# Mutating a minibinder against a Kitasatospora acyl carrier protein

The target is an acyl carrier protein from Kitasatospora.

Target sequence: MSDRTAVATAPQTTEQIRGWLLDRVAHYLGRPSADLAGHLPLSGYGRESVYTFALCADIERVLRVPVHPTVIWNIDTVDGLAAYLGFRSARR

Starting binder sequence: SKSFLEQLKEEKDALKVFLKILEGLAKKNPDFKEIRDKFRKFKKSVENDDSDDVVKKKLEATLKALEKLEKKHPKKDKAQFRFIREFLKDLMQ

All structures and binding effects described here are computed rather than measured, and they could be mistaken.

## F18W/F87I

With F18W/F87I, the binder is expected to bind far less tightly than the starting design, which remains the template, the best design so far. In the template, binder F18 on helix 1 rests against target Y84, while binder F87 on helix 4 meets Y84 and the target's own F87. The variant has no reliable pose. Enlarging one ring and removing the other may spoil the fit around Y84, but the mutations cannot be judged separately.

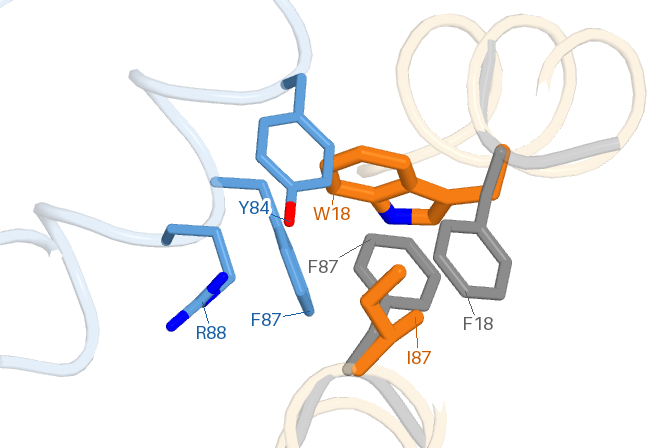
F18W/F87I laid onto the template's pose, with old side chains in gray, new ones in orange, and target Y84, F87 and R88 in blue. The close-ups each come from a single predicted structure, whose polar contacts are dashed; some don't hold up in repeat predictions, and the text doesn't count them.

## Q80L

Predicted binding strength for the Q80L variant is far lower than for the template. Binder Q80, on helix 4, only grazes target T70, yet with leucine here the binder cannot be placed with confidence. The mutation trades a polar amide for a hydrocarbon, but so faint a contact does not explain so large a loss.

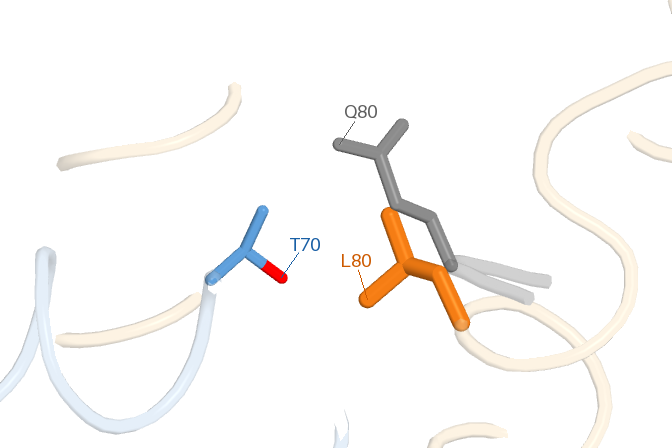
Q80L beside target T70.

## L25M

All told, the L25M variant is predicted to bind the target much more weakly. Binder L25, on helix 1, lies against target T70, and the methionine variant gives no dependable complex. Both side chains are hydrophobic, so leucine's branched, less flexible shape may be what matters, either at the interface or within the binder.

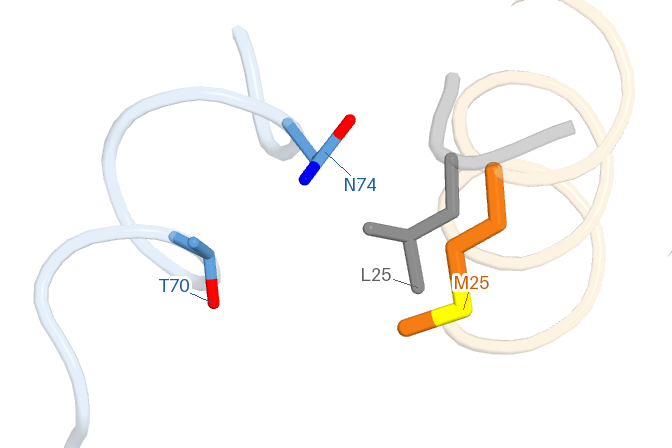
L25M with target T70 and N74.

## E11K

Applied to this binder, E11K is predicted to be highly detrimental to binding. Binder E11, on helix 1, leans on target F87 and forms a salt bridge with target R91. With lysine, the binding mode becomes uncertain. A likely reason is the charge reversal, which would turn attraction to the arginine into repulsion.

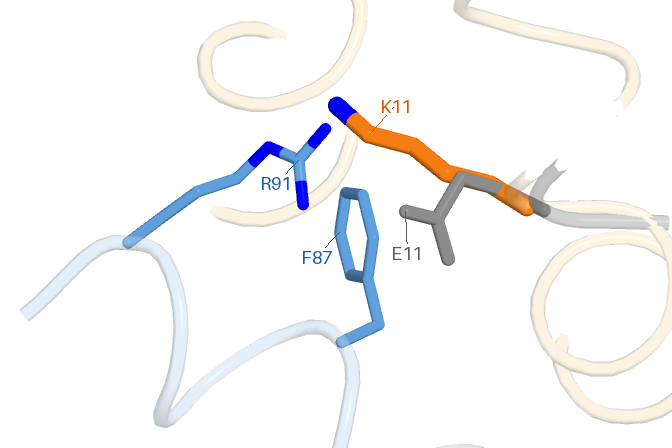
E11K laid onto the template's pose, near target F87 and R91.

## I21L/N29S

Against the target, the I21L/N29S variant is expected to perform better than the template. On helix 1, binder I21 contacts target V71, I75 and Y84, whereas L21 contacts V71 and N74. Binder position 29 lies in a loop and has no lasting target contact as either residue. Elsewhere, binder K20 exchanges its salt bridge with target D76 for a hydrogen bond to the backbone of target I75, and binder F83 leaves target T70.

Leucine branches farther from the backbone than isoleucine, which may let helix 1 settle more comfortably, though a contribution from N29S cannot be excluded. Both mutations are carried into the new template.

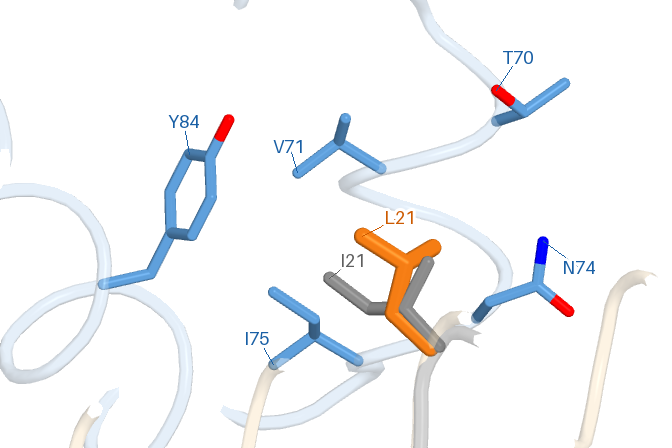
I21L among target T70, V71, N74, I75 and Y84.

## L25K/F87I

With L25K/F87I, the binder is expected to bind much less tightly. Binder L25 now only brushes target T70 and N74, and K25 makes no steady contact. Binder I87 still meets target Y84 and F87, as the phenylalanine does, but the pose shifts. Binder K20 loses its hydrogen bond to target I75, binder L21 leaves target N74, and binder D90 stops resting on target R91. Either mutation could be responsible, and the losses reach beyond the mutated positions.

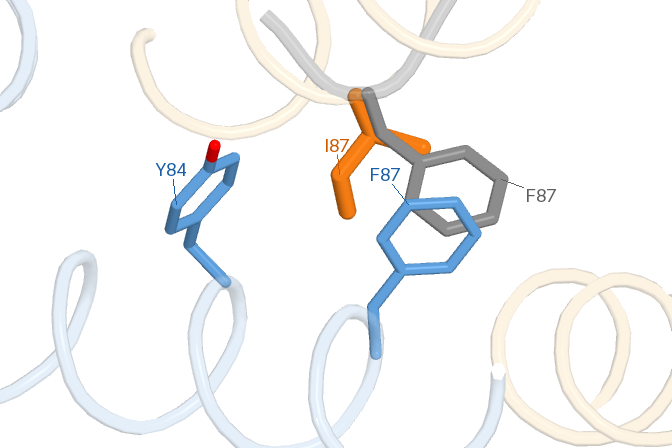
F87I with target Y84 and F87, the old binder laid onto the new pose.

## Q80L on the I21L/N29S template

Computed binding strength for the Q80L variant is far lower than for the current template. Binder Q80 now lightly touches target H68, and leucine again leaves the pose unresolved. The same result on different templates suggests that glutamine has a role its contacts do not reveal, perhaps in keeping this edge of helix 4 polar.

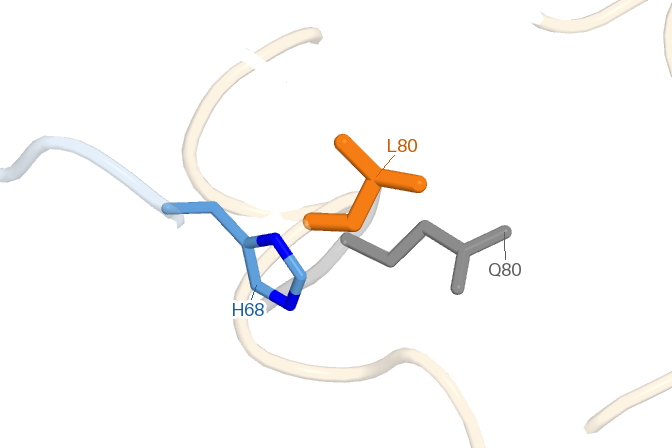
Q80L beside target H68.

## A79R/F87Y

Overall, the A79R/F87Y variant is modelled as binding far more weakly. On helix 4, binder A79 just reaches target H68, and binder F87 sits against target Y84 and F87. No trustworthy pose emerges for the variant. Arginine adds bulk and charge beside the histidine, and tyrosine adds a hydroxyl to an aromatic contact, so either might be the cause.

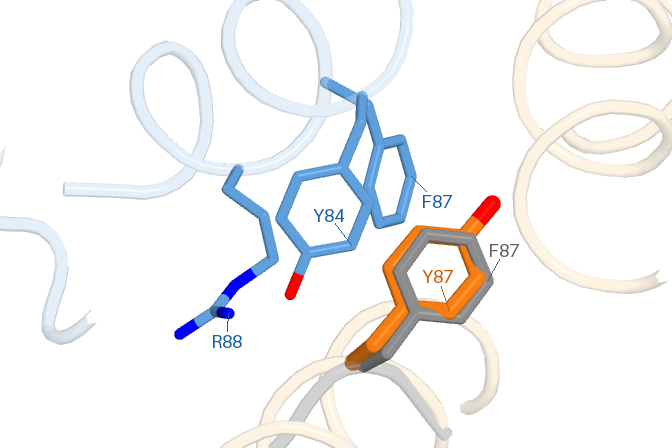
F87Y from the paired variant, laid onto the template's pose beside target Y84, F87 and R88.

## G24N

In this binder, G24N is predicted to be detrimental to binding. Binder G24, on helix 1, hardly meets target N74, while N24 presses against it and hydrogen-bonds to its backbone. Binder K28 also gains a hydrogen bond to N74. In exchange, binder L21 moves from target N74 to I75, and binder K20 loses its hydrogen bond to the I75 backbone.

New hydrogen bonds need not add up to a gain. Here they may fail to repay the displaced contacts and the cost of stripping water from polar groups.

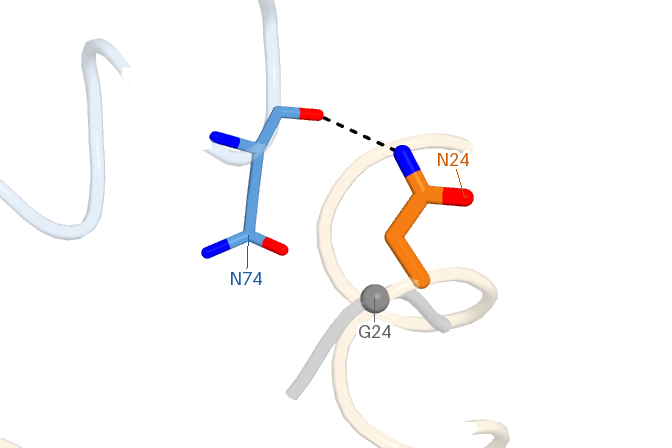
G24N next to target N74.

## F87Y

Against the target, the F87Y variant is predicted to perform far worse than the template. Binder F87 nestles against target Y84 and F87, and with tyrosine no convincing arrangement is found. This mutation is therefore enough for a large loss without A79R, whose own effect stays unknown. The hydroxyl may be crowded, or buried without a hydrogen-bonding partner.

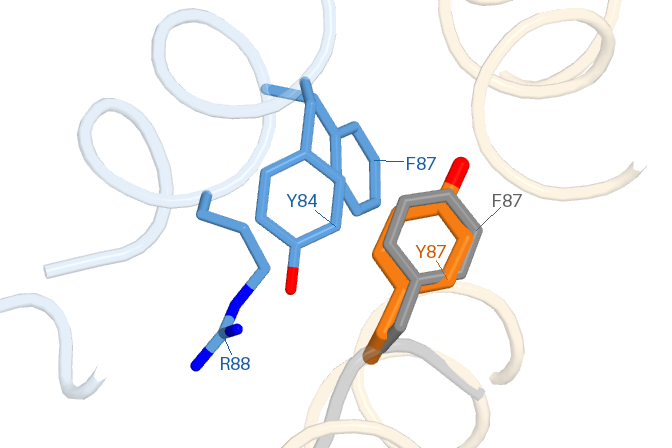
F87Y alone, laid onto the template's pose beside target Y84, F87 and R88.

## R82K

With R82K, the binder is expected to bind more tightly. Position 82 on helix 4 keeps its positive charge, and neither arginine nor lysine holds a steady contact with the target. The visible change is nearby, where binder A79 now sits firmly against target H68. A small adjustment of the helix is possible, but the contacts do not show how lysine would cause it. R82K joins I21L/N29S in the template.

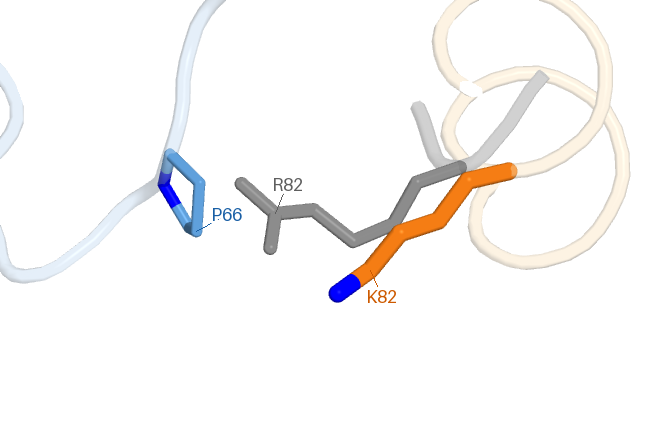
R82K with target P66.

## A14L/D90Q

Predicted binding strength for the A14L/D90Q variant falls far below that of the template. Binder position 14, on helix 1, touches target F87 as either alanine or leucine. On helix 4, binder D90 lies against target F87 and R91 and forms a salt bridge with target R88. Q90 keeps the F87 contact and hydrogen-bonds to that residue's backbone, but gives up the arginines.

Binder E11 also loses its salt bridge with target R91, and binder V17 leaves target Y84, while binder L21 gains target I75. Lost charge pairing is a plausible explanation, although the bulk of L14 may contribute.

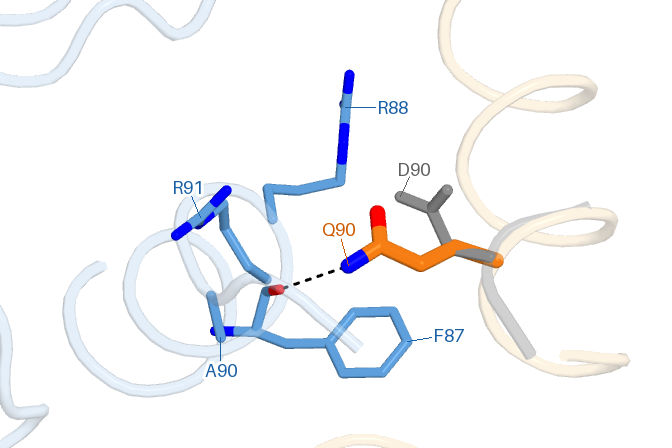
D90Q with target F87, R88, A90 and R91.

## E11Y/D90L

All told, the E11Y/D90L variant is expected to bind the target far more weakly. In the template, binder E11 pairs with target R91 and binder D90 with target R88, and both touch target F87. The variant cannot be positioned reliably. Tyrosine and leucine could in principle lie against an aromatic ring, but neither offers the negative charge that these arginines appear to favor.

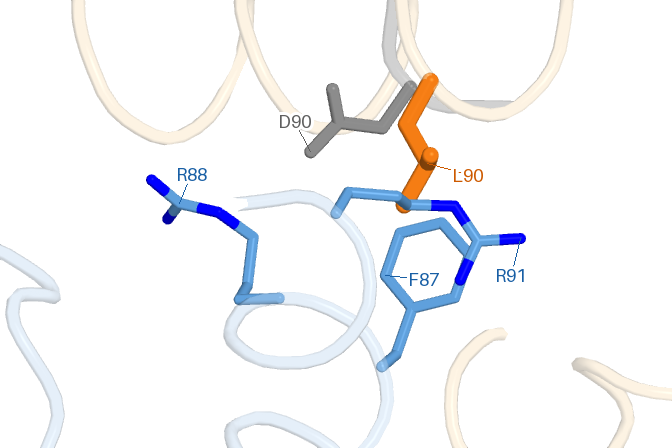
D90L laid onto the template's pose, near target F87, R88 and R91.

## L25N

Applied to the template, L25N is predicted to be very harmful to binding. Binder L25 only skims target T70 and N74, yet the smaller, polar asparagine leaves no well-defined complex. Those light contacts do not account for the loss. Since methionine also fares badly, as does lysine alongside F87I, leucine may help maintain the binder's own shape.

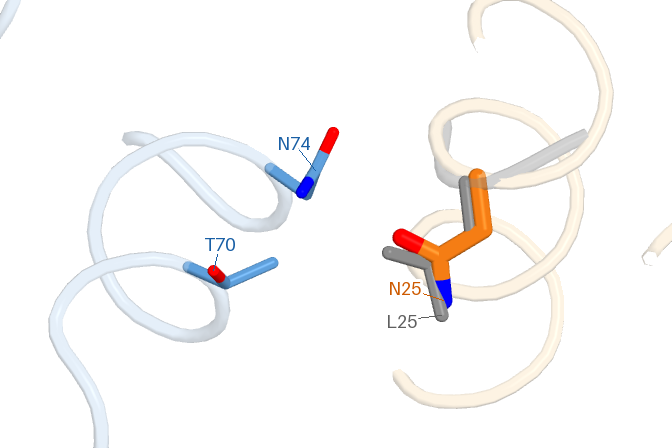
L25N laid onto the template's pose, beside target T70 and N74.

## V17A

Against the target, the V17A variant is modelled as performing better than the template. Binder V17, on helix 1, contacts target I75, G80 and Y84. A17 keeps I75 and G80 and lets go of Y84, while binder K20 now also lies against I75.

Target G80 has no side chain, so a small residue opposite it may let the helices approach closely. Alanine also favors a helix more than valine does, which could help too. V17A is carried forward with I21L/N29S/R82K.

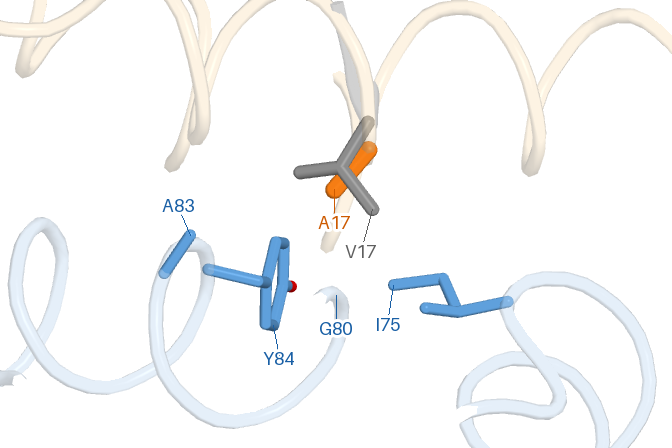
V17A facing target I75, G80, A83 and Y84.

## E86L

With E86L, the binder is expected to bind far less tightly. Binder E86, on helix 4, forms a salt bridge with target R88, and the leucine variant has no credible pose. Because this mutation comes alone, it points fairly directly to the value of an acid facing R88, even with binder D90 still present.

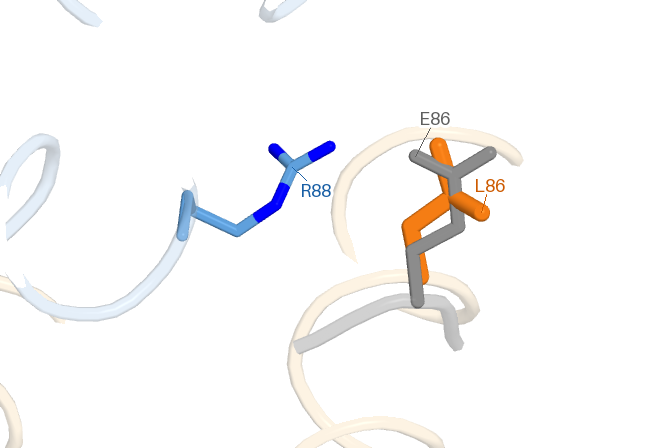
E86L opposite target R88.

## L91Y

Modelled binding strength for the L91Y variant is much lower than for the template. Binder L91, on helix 4, rests on target F87, and with tyrosine the placement becomes doubtful. That target ring is already surrounded by binder side chains, so there may be no room for a larger, more rigid neighbor.

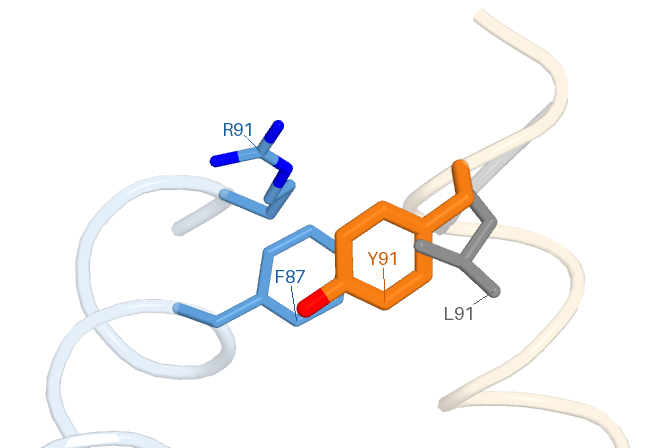
L91Y laid onto the template's pose, near target F87 and R91.

## E11N/L91M

On balance, the E11N/L91M variant is predicted to bind much more weakly. Binder N11 and M91 both touch target F87, as their predecessors do, but the neutral asparagine loses the salt bridge to target R91. Binder A79 also comes away from target H68. The missing charge is consistent with the other variants at position 11, although the methionine's share cannot be separated. The template is unchanged.

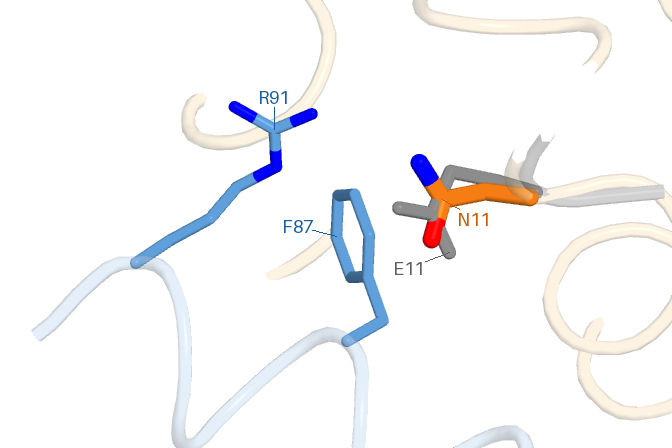
E11N with target F87 and R91.

## The final design

The best design overall carries V17A/I21L/N29S/R82K. It is predicted to bind far better than the starting design, and its interface is modelled with confidence.

Final binder sequence: SKSFLEQLKEEKDALKAFLKLLEGLAKKSPDFKEIRDKFRKFKKSVENDDSDDVVKKKLEATLKALEKLEKKHPKKDKAQFKFIREFLKDLMQ

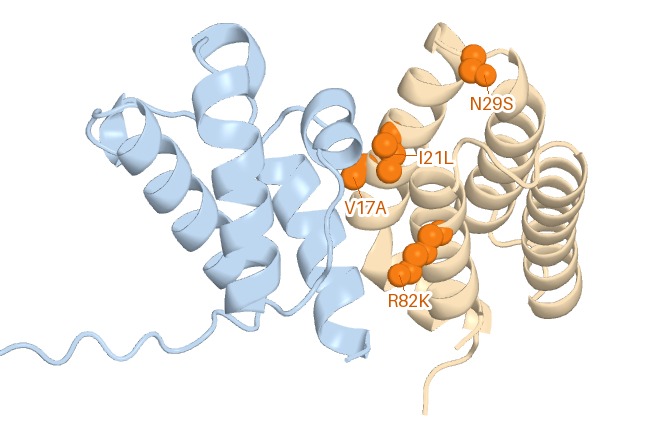
The whole final complex, with the target in pale blue, the binder in pale orange and the V17A/I21L/N29S/R82K side chains as orange spheres.

## What this target wants from a binder

The predictions favor close hydrophobic packing around target Y84 and F87. Binder F18 and F87 supply aromatic rings, with A14 and L91 helping to enclose target F87. Tyrosine is strongly disfavored at binder positions 87 and 91.

Beside this patch, they favor acidic side chains facing the target's arginines: binder E11 for R91, and binder E86 and D90 for R88. Every variant that replaces one of these acids is predicted to bind far more weakly, though only E11K and E86L test this in isolation.

Along helix 1, the preferred arrangement has a small alanine at position 17 against target I75 and G80, leucine at 21 against target V71 and N74, and K20 hydrogen-bonding to the target's I75 backbone. On helix 4, binder A79 and F83 cover target H68, with F83 also reaching target V71.

At the margins, the predictions favor keeping binder G24, L25 and Q80 and using lysine at 82, although these positions have little or no contact with the target. Overall they reward modest changes that preserve side-chain character, and they argue against removing the acids, crowding the aromatic patch, or assuming that a lightly contacting position is free to change.